The target is a toxin from Serratia.

Target sequence: MKQTEMPAFRLTPQAQQDLLAIRHFTIEHWGQAQSRRYLEQLREVMQHLADMPEAGKAHFHDLGEEIRSFPYASHRIYYRSRPAGITVLAILHQAMVPHRHLEQQL

Starting nanobody, numbered sequentially along the chain: EVQLLESGGGEVQPGGSLRLSCAASGFTFSSYKMHWYRQAPGKQREWVSTILTSGLPLYAESVKGRFTISRDNAKNTLYLQMSSLRAEDTAVYYCARSPRNSRVPDVWGQGTLVTVKP

The two are predicted to dock like this:
Amino acid sequence: MKQTEMPAFRLTPQAQQDLLAIRHFTIEHWGQAQSRRYLEQLREVMQHLADMPEAGKAHFHDLGEEIRSFPYASHRIYYRSRPAGITVLAILHQAMVPHRHLEQQL
Amino acid sequence: EVQLLESGGGEVQPGGSLRLSCAASGFTFSSYKMHWYRQAPGKQREWVSTILTSGLPLYAESVKGRFTISRDNAKNTLYLQMSSLRAEDTAVYYCARSPRNSRVPDVWGQGTLVTVKP
């Protein structure tokens, strides 16, 4: 009998900061209600990725680890697999330079 | 008995459109995540799209912007509107369900064939 935890996502400190920045920006420009809906949608997407890590685009192992990304709305979620889900590494606006940002985190 | 039955497949020219349907029965449709997968000859089954219980649609990058998933909870029917079809979209398309917090689908349909002629 296989005993496994429910698939879950964890956020790195950088990913937590990315979400706070998104929250501040979306409250300022869209208001609290719209910001809350967007953050809830992002959480739903991250849970989907925890359930199905292969849904995102794979990046090759140039750095010795497999990183995947998945686009949602104006952002792209960067993550890696773990035995019981994913670790979210960053949540970047689609126009940002993800390599530089990920290097700072890793 | 839980059943999923796909329909709407067929032959189409590149750039064409098709609408797939999946009739669900035997369960509370609105309580489940619903998915489309596809399998081309000689390849592994691949995820295409999911609609969450909240109604939020998600798409594989290869189909985003061309395919639209939707559900009609009153009719217990899942849909996939496919546009701008390409030869690489040729596959058997499967409807599947999964519980809200489950990794893998637990029920699958038998599939409907979509052929995009070169």

All structures and binding effects described here are computed predictions, not laboratory measurements.

## Mutant 1

The binder's Ser54, in CDR2, hydrogen-bonds to Glu44 on a target helix. Would you keep or drop Ser54 to Asp?

Drop it; predicted binding suffers greatly. The mutant has no reliable pose, plausibly because a small neutral hydrogen-bond partner becomes a carboxylate facing another carboxylate.

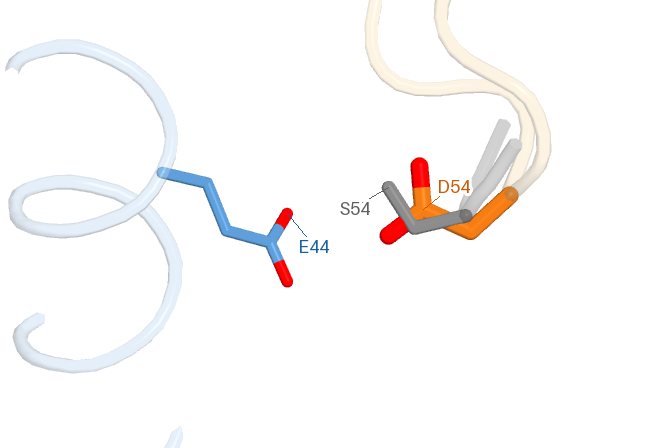
Ser54 to Asp beside target Glu44, with the old side chain gray, the new one orange and the target residue blue. The close-ups each come from a single predicted structure, whose polar contacts are dashed; only those that persist from model to model count as bonds in the text.

## Mutant 2

In CDR2, Thr50 rests against target His48, while Ser54 bonds to target Glu44. Gain, loss or no change from Thr50 to Ile with Ser54 to Asp?

A large predicted loss, again without a dependable pose. Asp54 alone does similar damage, so all we learn about Ile50 is that it offers no rescue.

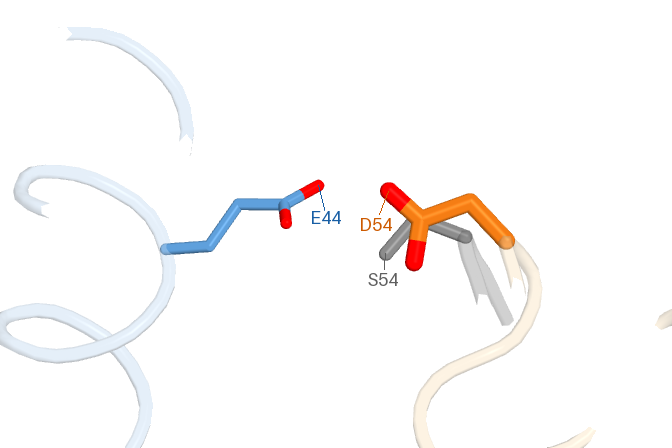
Ser54 to Asp, overlaid on the parent's pose, near target Glu44.

## Mutant 3

In CDR3, Arg100 grazes target Asp51 and Asn101 lies against target Met6. What is the binding consequence of Arg100 to Glu with Asn101 to Gly?

Predicted binding is enhanced, and this mutant becomes the parent. Glu100 makes no lasting contact, and Gly101 only brushes target Pro7 and Asp51, so the contacts do not explain the gain.

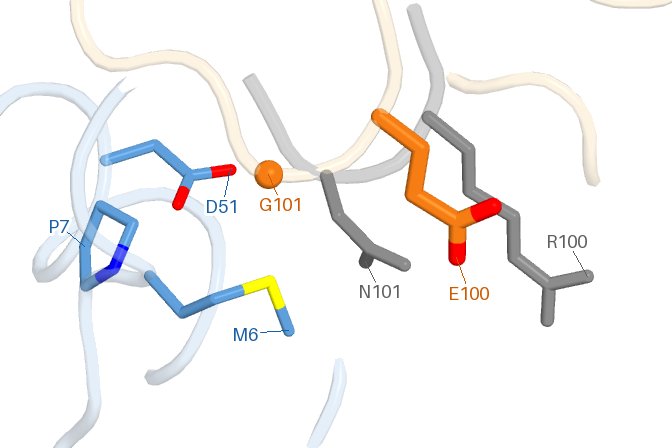
Arg100 to Glu and Asn101 to Gly, with target Met6, Pro7 and Asp51.

## Mutant 4

CDR2's Tyr59 lightly touches target Phe70, and CDR3's Gly101 skims target Pro7 and Asp51. Is Tyr59 to Trp with Gly101 to Met predicted to give the better binder?

No, it is predicted to be far worse and cannot be placed with confidence. Both side chains grow, but such faint original contacts do not reveal which mutation hurts.

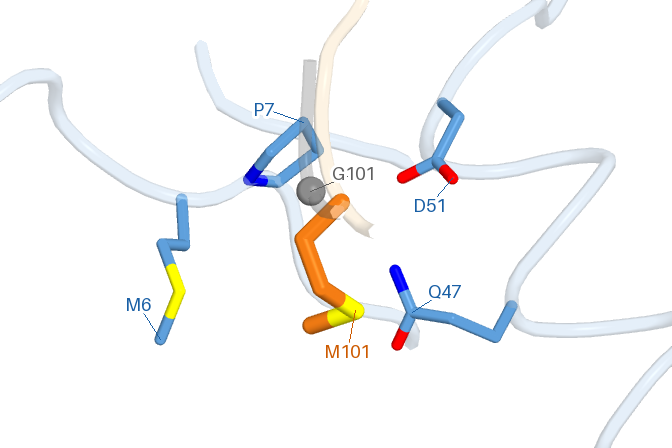
Gly101 to Met, with target Met6, Pro7, Gln47 and Asp51.

## Mutant 5

The parent retains the hydrogen bond from its Ser54 to target Glu44. Would you keep or drop Ser54 to Arg?

Drop it; predicted binding suffers, even though Arg54 forms a salt bridge with target Glu44. Accommodating and ordering a long charged side chain may cost more than the bridge returns.

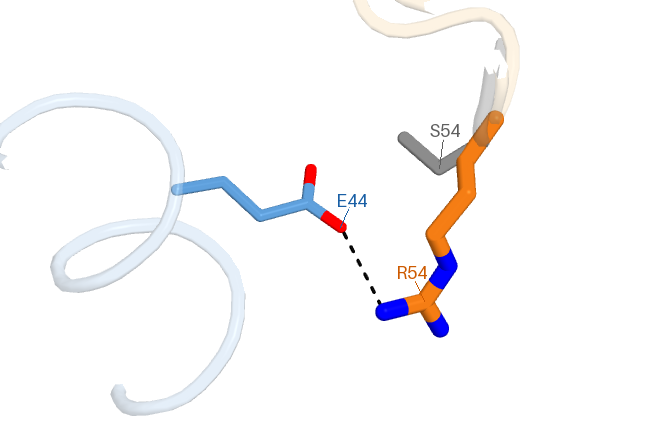
Ser54 to Arg beside target Glu44.

## Mutant 6

CDR2's Leu58 nestles against target His48, Phe70 and Tyr72, and Ser54 bonds to target Glu44. Gain, loss or no change from Ser54 to Lys with Leu58 to Tyr?

A large computed loss, with no trustworthy pose. Lysine may share arginine's drawback at position 54, and tyrosine may crowd the target's rings, but their effects cannot be separated.

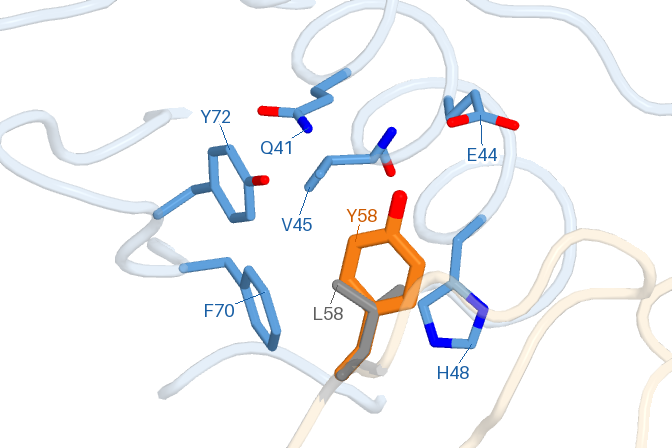
Leu58 to Tyr, overlaid on the parent's pose, near target His48, Phe70 and Tyr72.

## Mutant 7

CDR1's His35 just reaches target Met52. CDR3's Arg103 lies against target Pro7, Asp51 and Pro53 and hydrogen-bonds to the backbone of target Ala50. How would you summarise the effect of His35 to Ile with Arg103 to Val?

Predicted binding is sharply reduced, and the pose is uncertain. Valine lacks arginine's reach and side-chain hydrogen bonding, a likely cost, though Ile35 may contribute.

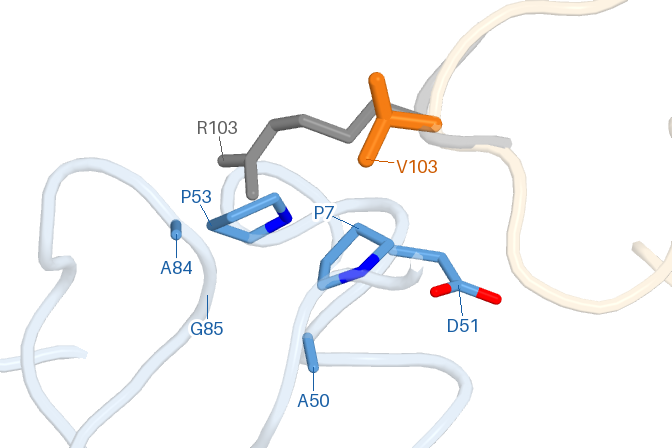
Arg103 to Val, with target Pro7, Ala50, Asp51 and Pro53.

## Mutant 8

In CDR2, Leu56 contacts target Gln41, Glu44 and Tyr72, while Leu58 meets target His48, Phe70 and Tyr72. Is Leu56 to Gln with Leu58 to Phe predicted to improve on the parent?

No, it is predicted to be much worse, and no convincing pose emerges. Both leucines span a helix and a strand of the target, a fit that added polarity or a rigid ring could spoil.

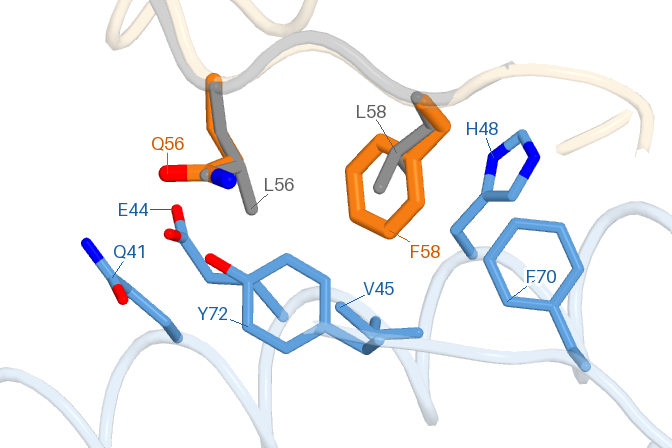
Leu56 to Gln and Leu58 to Phe, overlaid on the parent's pose, near target Gln41, Glu44, His48, Phe70 and Tyr72.

## Mutant 9

CDR1's Lys33 forms a salt bridge with target Asp51, whereas CDR3's Pro99 has no consistent contact. Would you keep or drop Lys33 to Ser with Pro99 to Gly?

Drop the pair; modelled binding weakens. Neither new residue holds on to the target. The lost salt bridge is the simplest explanation, although glycine could also loosen CDR3.

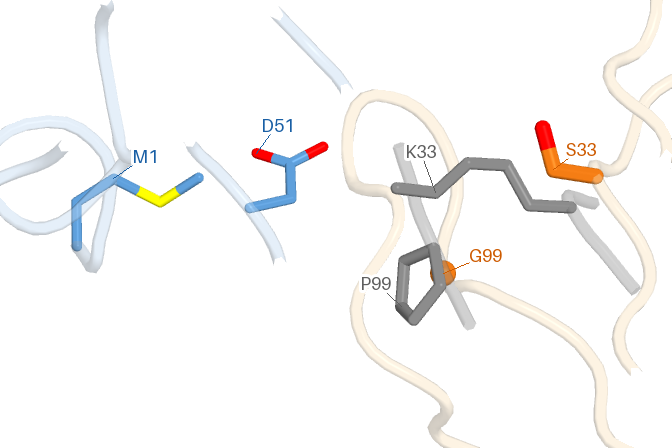
Lys33 to Ser and Pro99 to Gly, with target Met1 and Asp51.

## Mutant 10

The binder's Leu56 sits against target Gln41, Glu44 and Tyr72. Gain, loss or no change from Leu56 to Arg?

A large predicted loss. Arg56 still touches target Gln41 and Tyr72, hydrogen-bonds to the latter and forms a salt bridge with target Glu44. Binder Arg103 gains a hydrogen bond to the backbone of target Pro83, but binder Ser54 loses its bond to Glu44. The new polar contacts apparently cannot replace that bond and leucine's nonpolar fit.

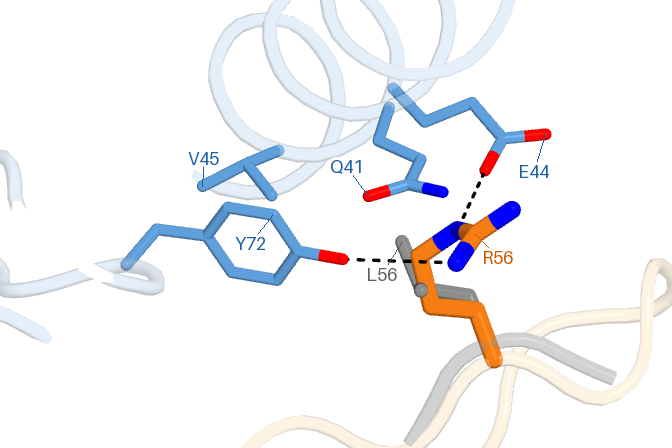
Leu56 to Arg, with target Gln41, Glu44, Val45 and Tyr72.

## Mutant 11

In CDR2, Leu56 meets target Gln41, Glu44 and Tyr72, and Tyr59 grazes target Phe70. What do Leu56 to Pro and Tyr59 to Arg together mean for binding?

Greatly reduced binding is predicted, with no settled pose. Proline may remove packing and distort the CDR2 backbone, though Arg59 could share the blame.

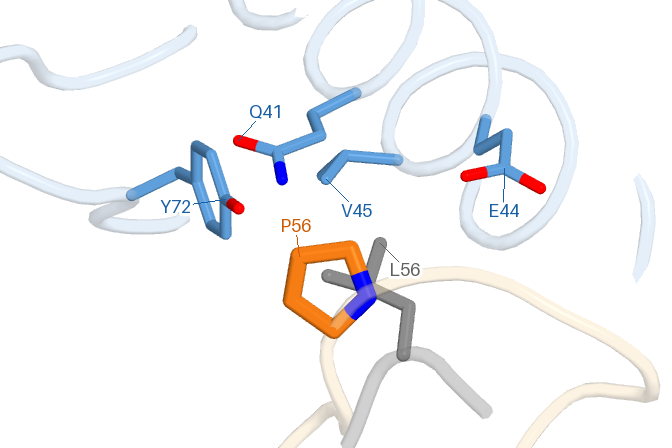
Leu56 to Pro, overlaid on the parent's pose, near target Gln41, Glu44, Val45 and Tyr72.

## Mutant 12

CDR2's Ser54 bonds to target Glu44, and CDR3's Ser102 brushes target Asp51. Is Ser54 to Tyr with Ser102 to Gln predicted to bind better?

No, the prediction is far worse, and the binder's placement is unreliable. This fits a preference for a small residue at position 54, but Gln102 is not tested alone.

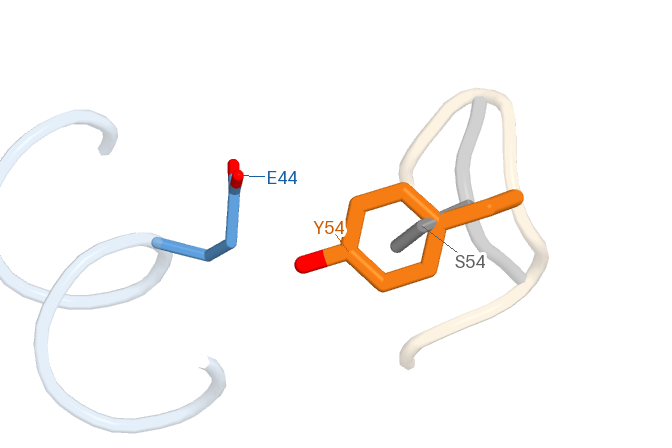
Ser54 to Tyr beside target Glu44.

## Mutant 13

Binder Leu58 contacts target His48, Phe70 and Tyr72, while binder Arg103 engages target Pro7, Ala50, Asp51 and Pro53. Would you keep or drop Leu58 to Tyr with Arg103 to Ile?

Drop them; expected binding falls steeply, and no credible pose remains. Tyrosine may overfill one patch, while isoleucine cannot supply arginine's hydrogen bond at the other.

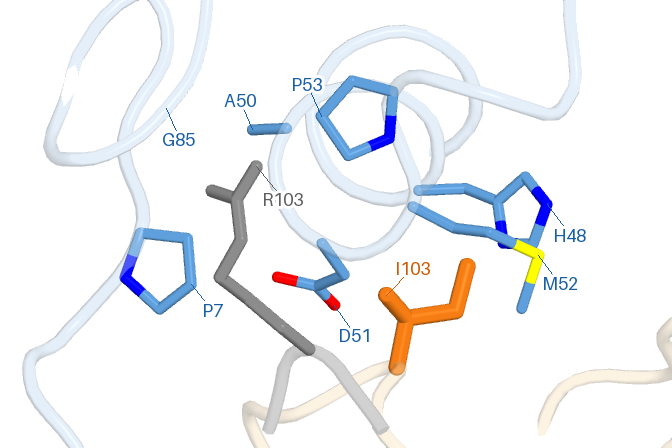
Arg103 to Ile, overlaid on the parent's pose, near target Pro7, Ala50, Asp51 and Pro53.

## Mutant 14

The parent's Leu58 still faces the target's aromatic rings, and its Arg103 bonds to the backbone of target Ala50. Gain, loss or no change from Leu58 to Val with Arg103 to Asn?

A heavy predicted loss, without a secure pose. Both replacements are shorter, so either may fail to reach its partners, even though valine stays nonpolar and asparagine can donate hydrogen bonds.

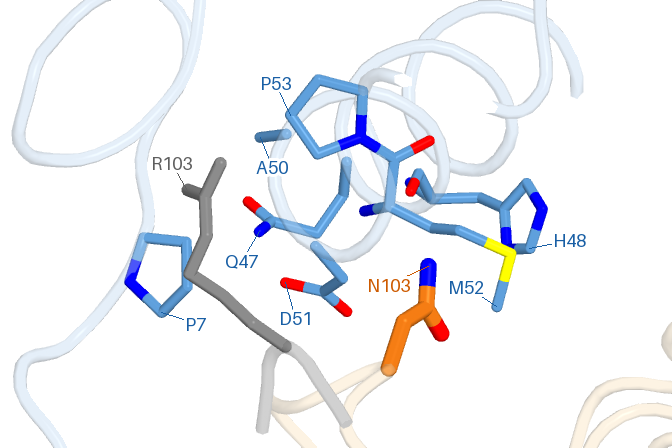
Arg103 to Asn, overlaid on the parent's pose, near target Pro7, Ala50, Asp51 and Pro53.

## Mutant 15

CDR3's Val104 makes no persistent contact with the target. What is the binding consequence of Val104 to Glu?

Predicted binding is enhanced, and Glu104 joins Glu100 and Gly101 in the new parent. It makes no lasting contact either, and binder Arg103 loses its packing against target Pro53. The contacts leave this gain unexplained.

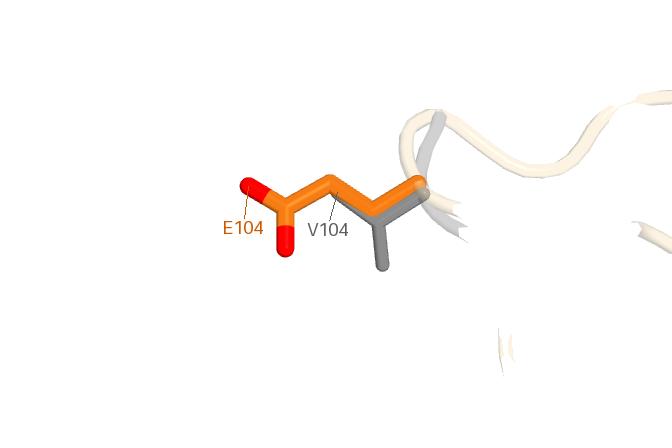
Val104 to Glu, with no target residue close enough to draw.

## Mutant 16

In this parent's CDR2, Thr50 touches target His48, and Leu56 touches target Gln41 and Tyr72. Is Thr50 to Gln with Leu56 to Lys predicted to make the better binder?

No, it is predicted to be far worse, with the pose in doubt. Lysine may suit position 56 as poorly as arginine does, and glutamine may be too long beside target His48.

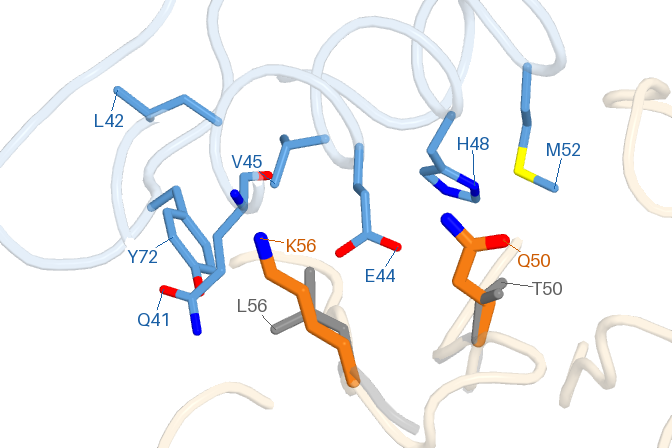
Thr50 to Gln and Leu56 to Lys, overlaid on the parent's pose, near target Gln41, Glu44, His48 and Tyr72.

## Mutant 17

In CDR3, Gly101 skims target Met6, Pro7 and Asp51, while Pro105 has no regular contact. Would you keep or drop Gly101 to Tyr with Pro105 to Leu?

Keep both; predicted binding improves. Tyr101 packs against target Met6 and Gln47 and makes a backbone hydrogen bond to target Asp51, while Leu105 finds no stable partner. Target His48 gains a hydrogen bond from binder Lys33 and packing from binder Leu52, but loses contact with binder Trp47. Binder Arg103 also stops packing against target Pro7. The ring plausibly covers surface that glycine leaves open, but neither mutation is tested alone.

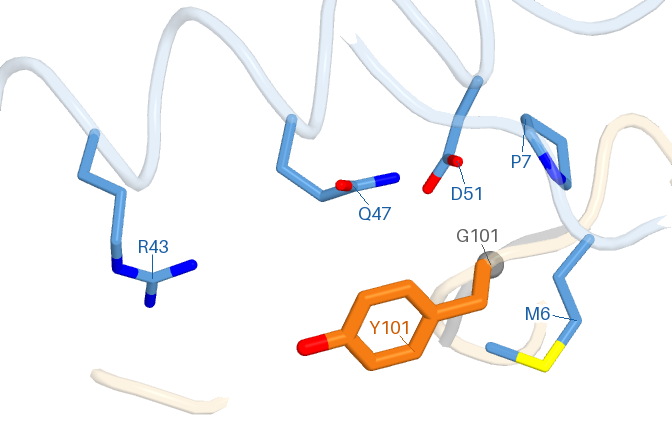
Gly101 to Tyr, with target Met6, Pro7, Arg43, Gln47 and Asp51.

## What the predictions favor

Mutant 17 is the best design, with predicted binding far better than the start's. Its net mutations are Arg100 to Glu, Asn101 to Tyr, Val104 to Glu and Pro105 to Leu.

Final sequence: EVQLLESGGGEVQPGGSLRLSCAASGFTFSSYKMHWYRQAPGKQREWVSTILTSGLPLYAESVKGRFTISRDNAKNTLYLQMSSLRAEDTAVYYCARSPEYSRELDVWGQGTLVTVKP

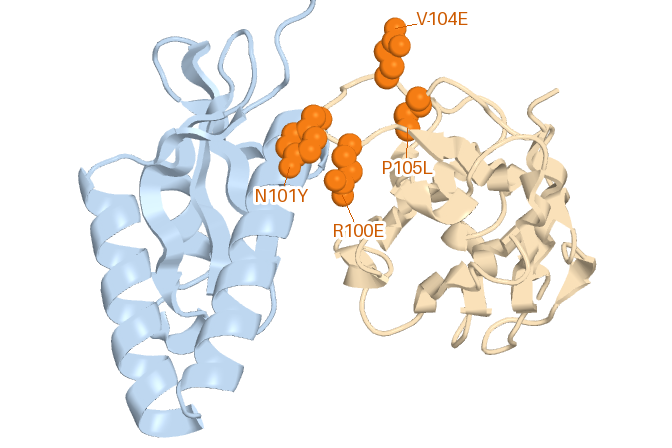
The final complex, with the target pale blue, the binder pale orange and side chains that differ from the start as orange spheres.

The predictions favor a compact CDR2 against the target's helix and neighboring strand. That means a small neutral Ser54 bonding to target Glu44, Thr50 and Leu52 against target His48, and leucines at 56 and 58 covering target Gln41, His48, Phe70 and Tyr72. In CDR1, they favor a positive Lys33 opposite target Asp51. Two framework residues contribute but are never varied: Trp47 against target Met52, Ala55 and Phe70, and Glu61 paired with target Arg76.

In CDR3, the favored combination has an aromatic residue at 101, glutamates at 100 and 104, and leucine at 105. It retains the long hydrogen-bond donor Arg103, which ends up bonded to the backbone of target Pro83.

The predictions argue against charge or bulk at binder position 54 and positive charge at 56, even when a salt bridge forms. They also discourage replacing binder Lys33, Leu58 or Arg103, though that evidence comes only from paired mutations.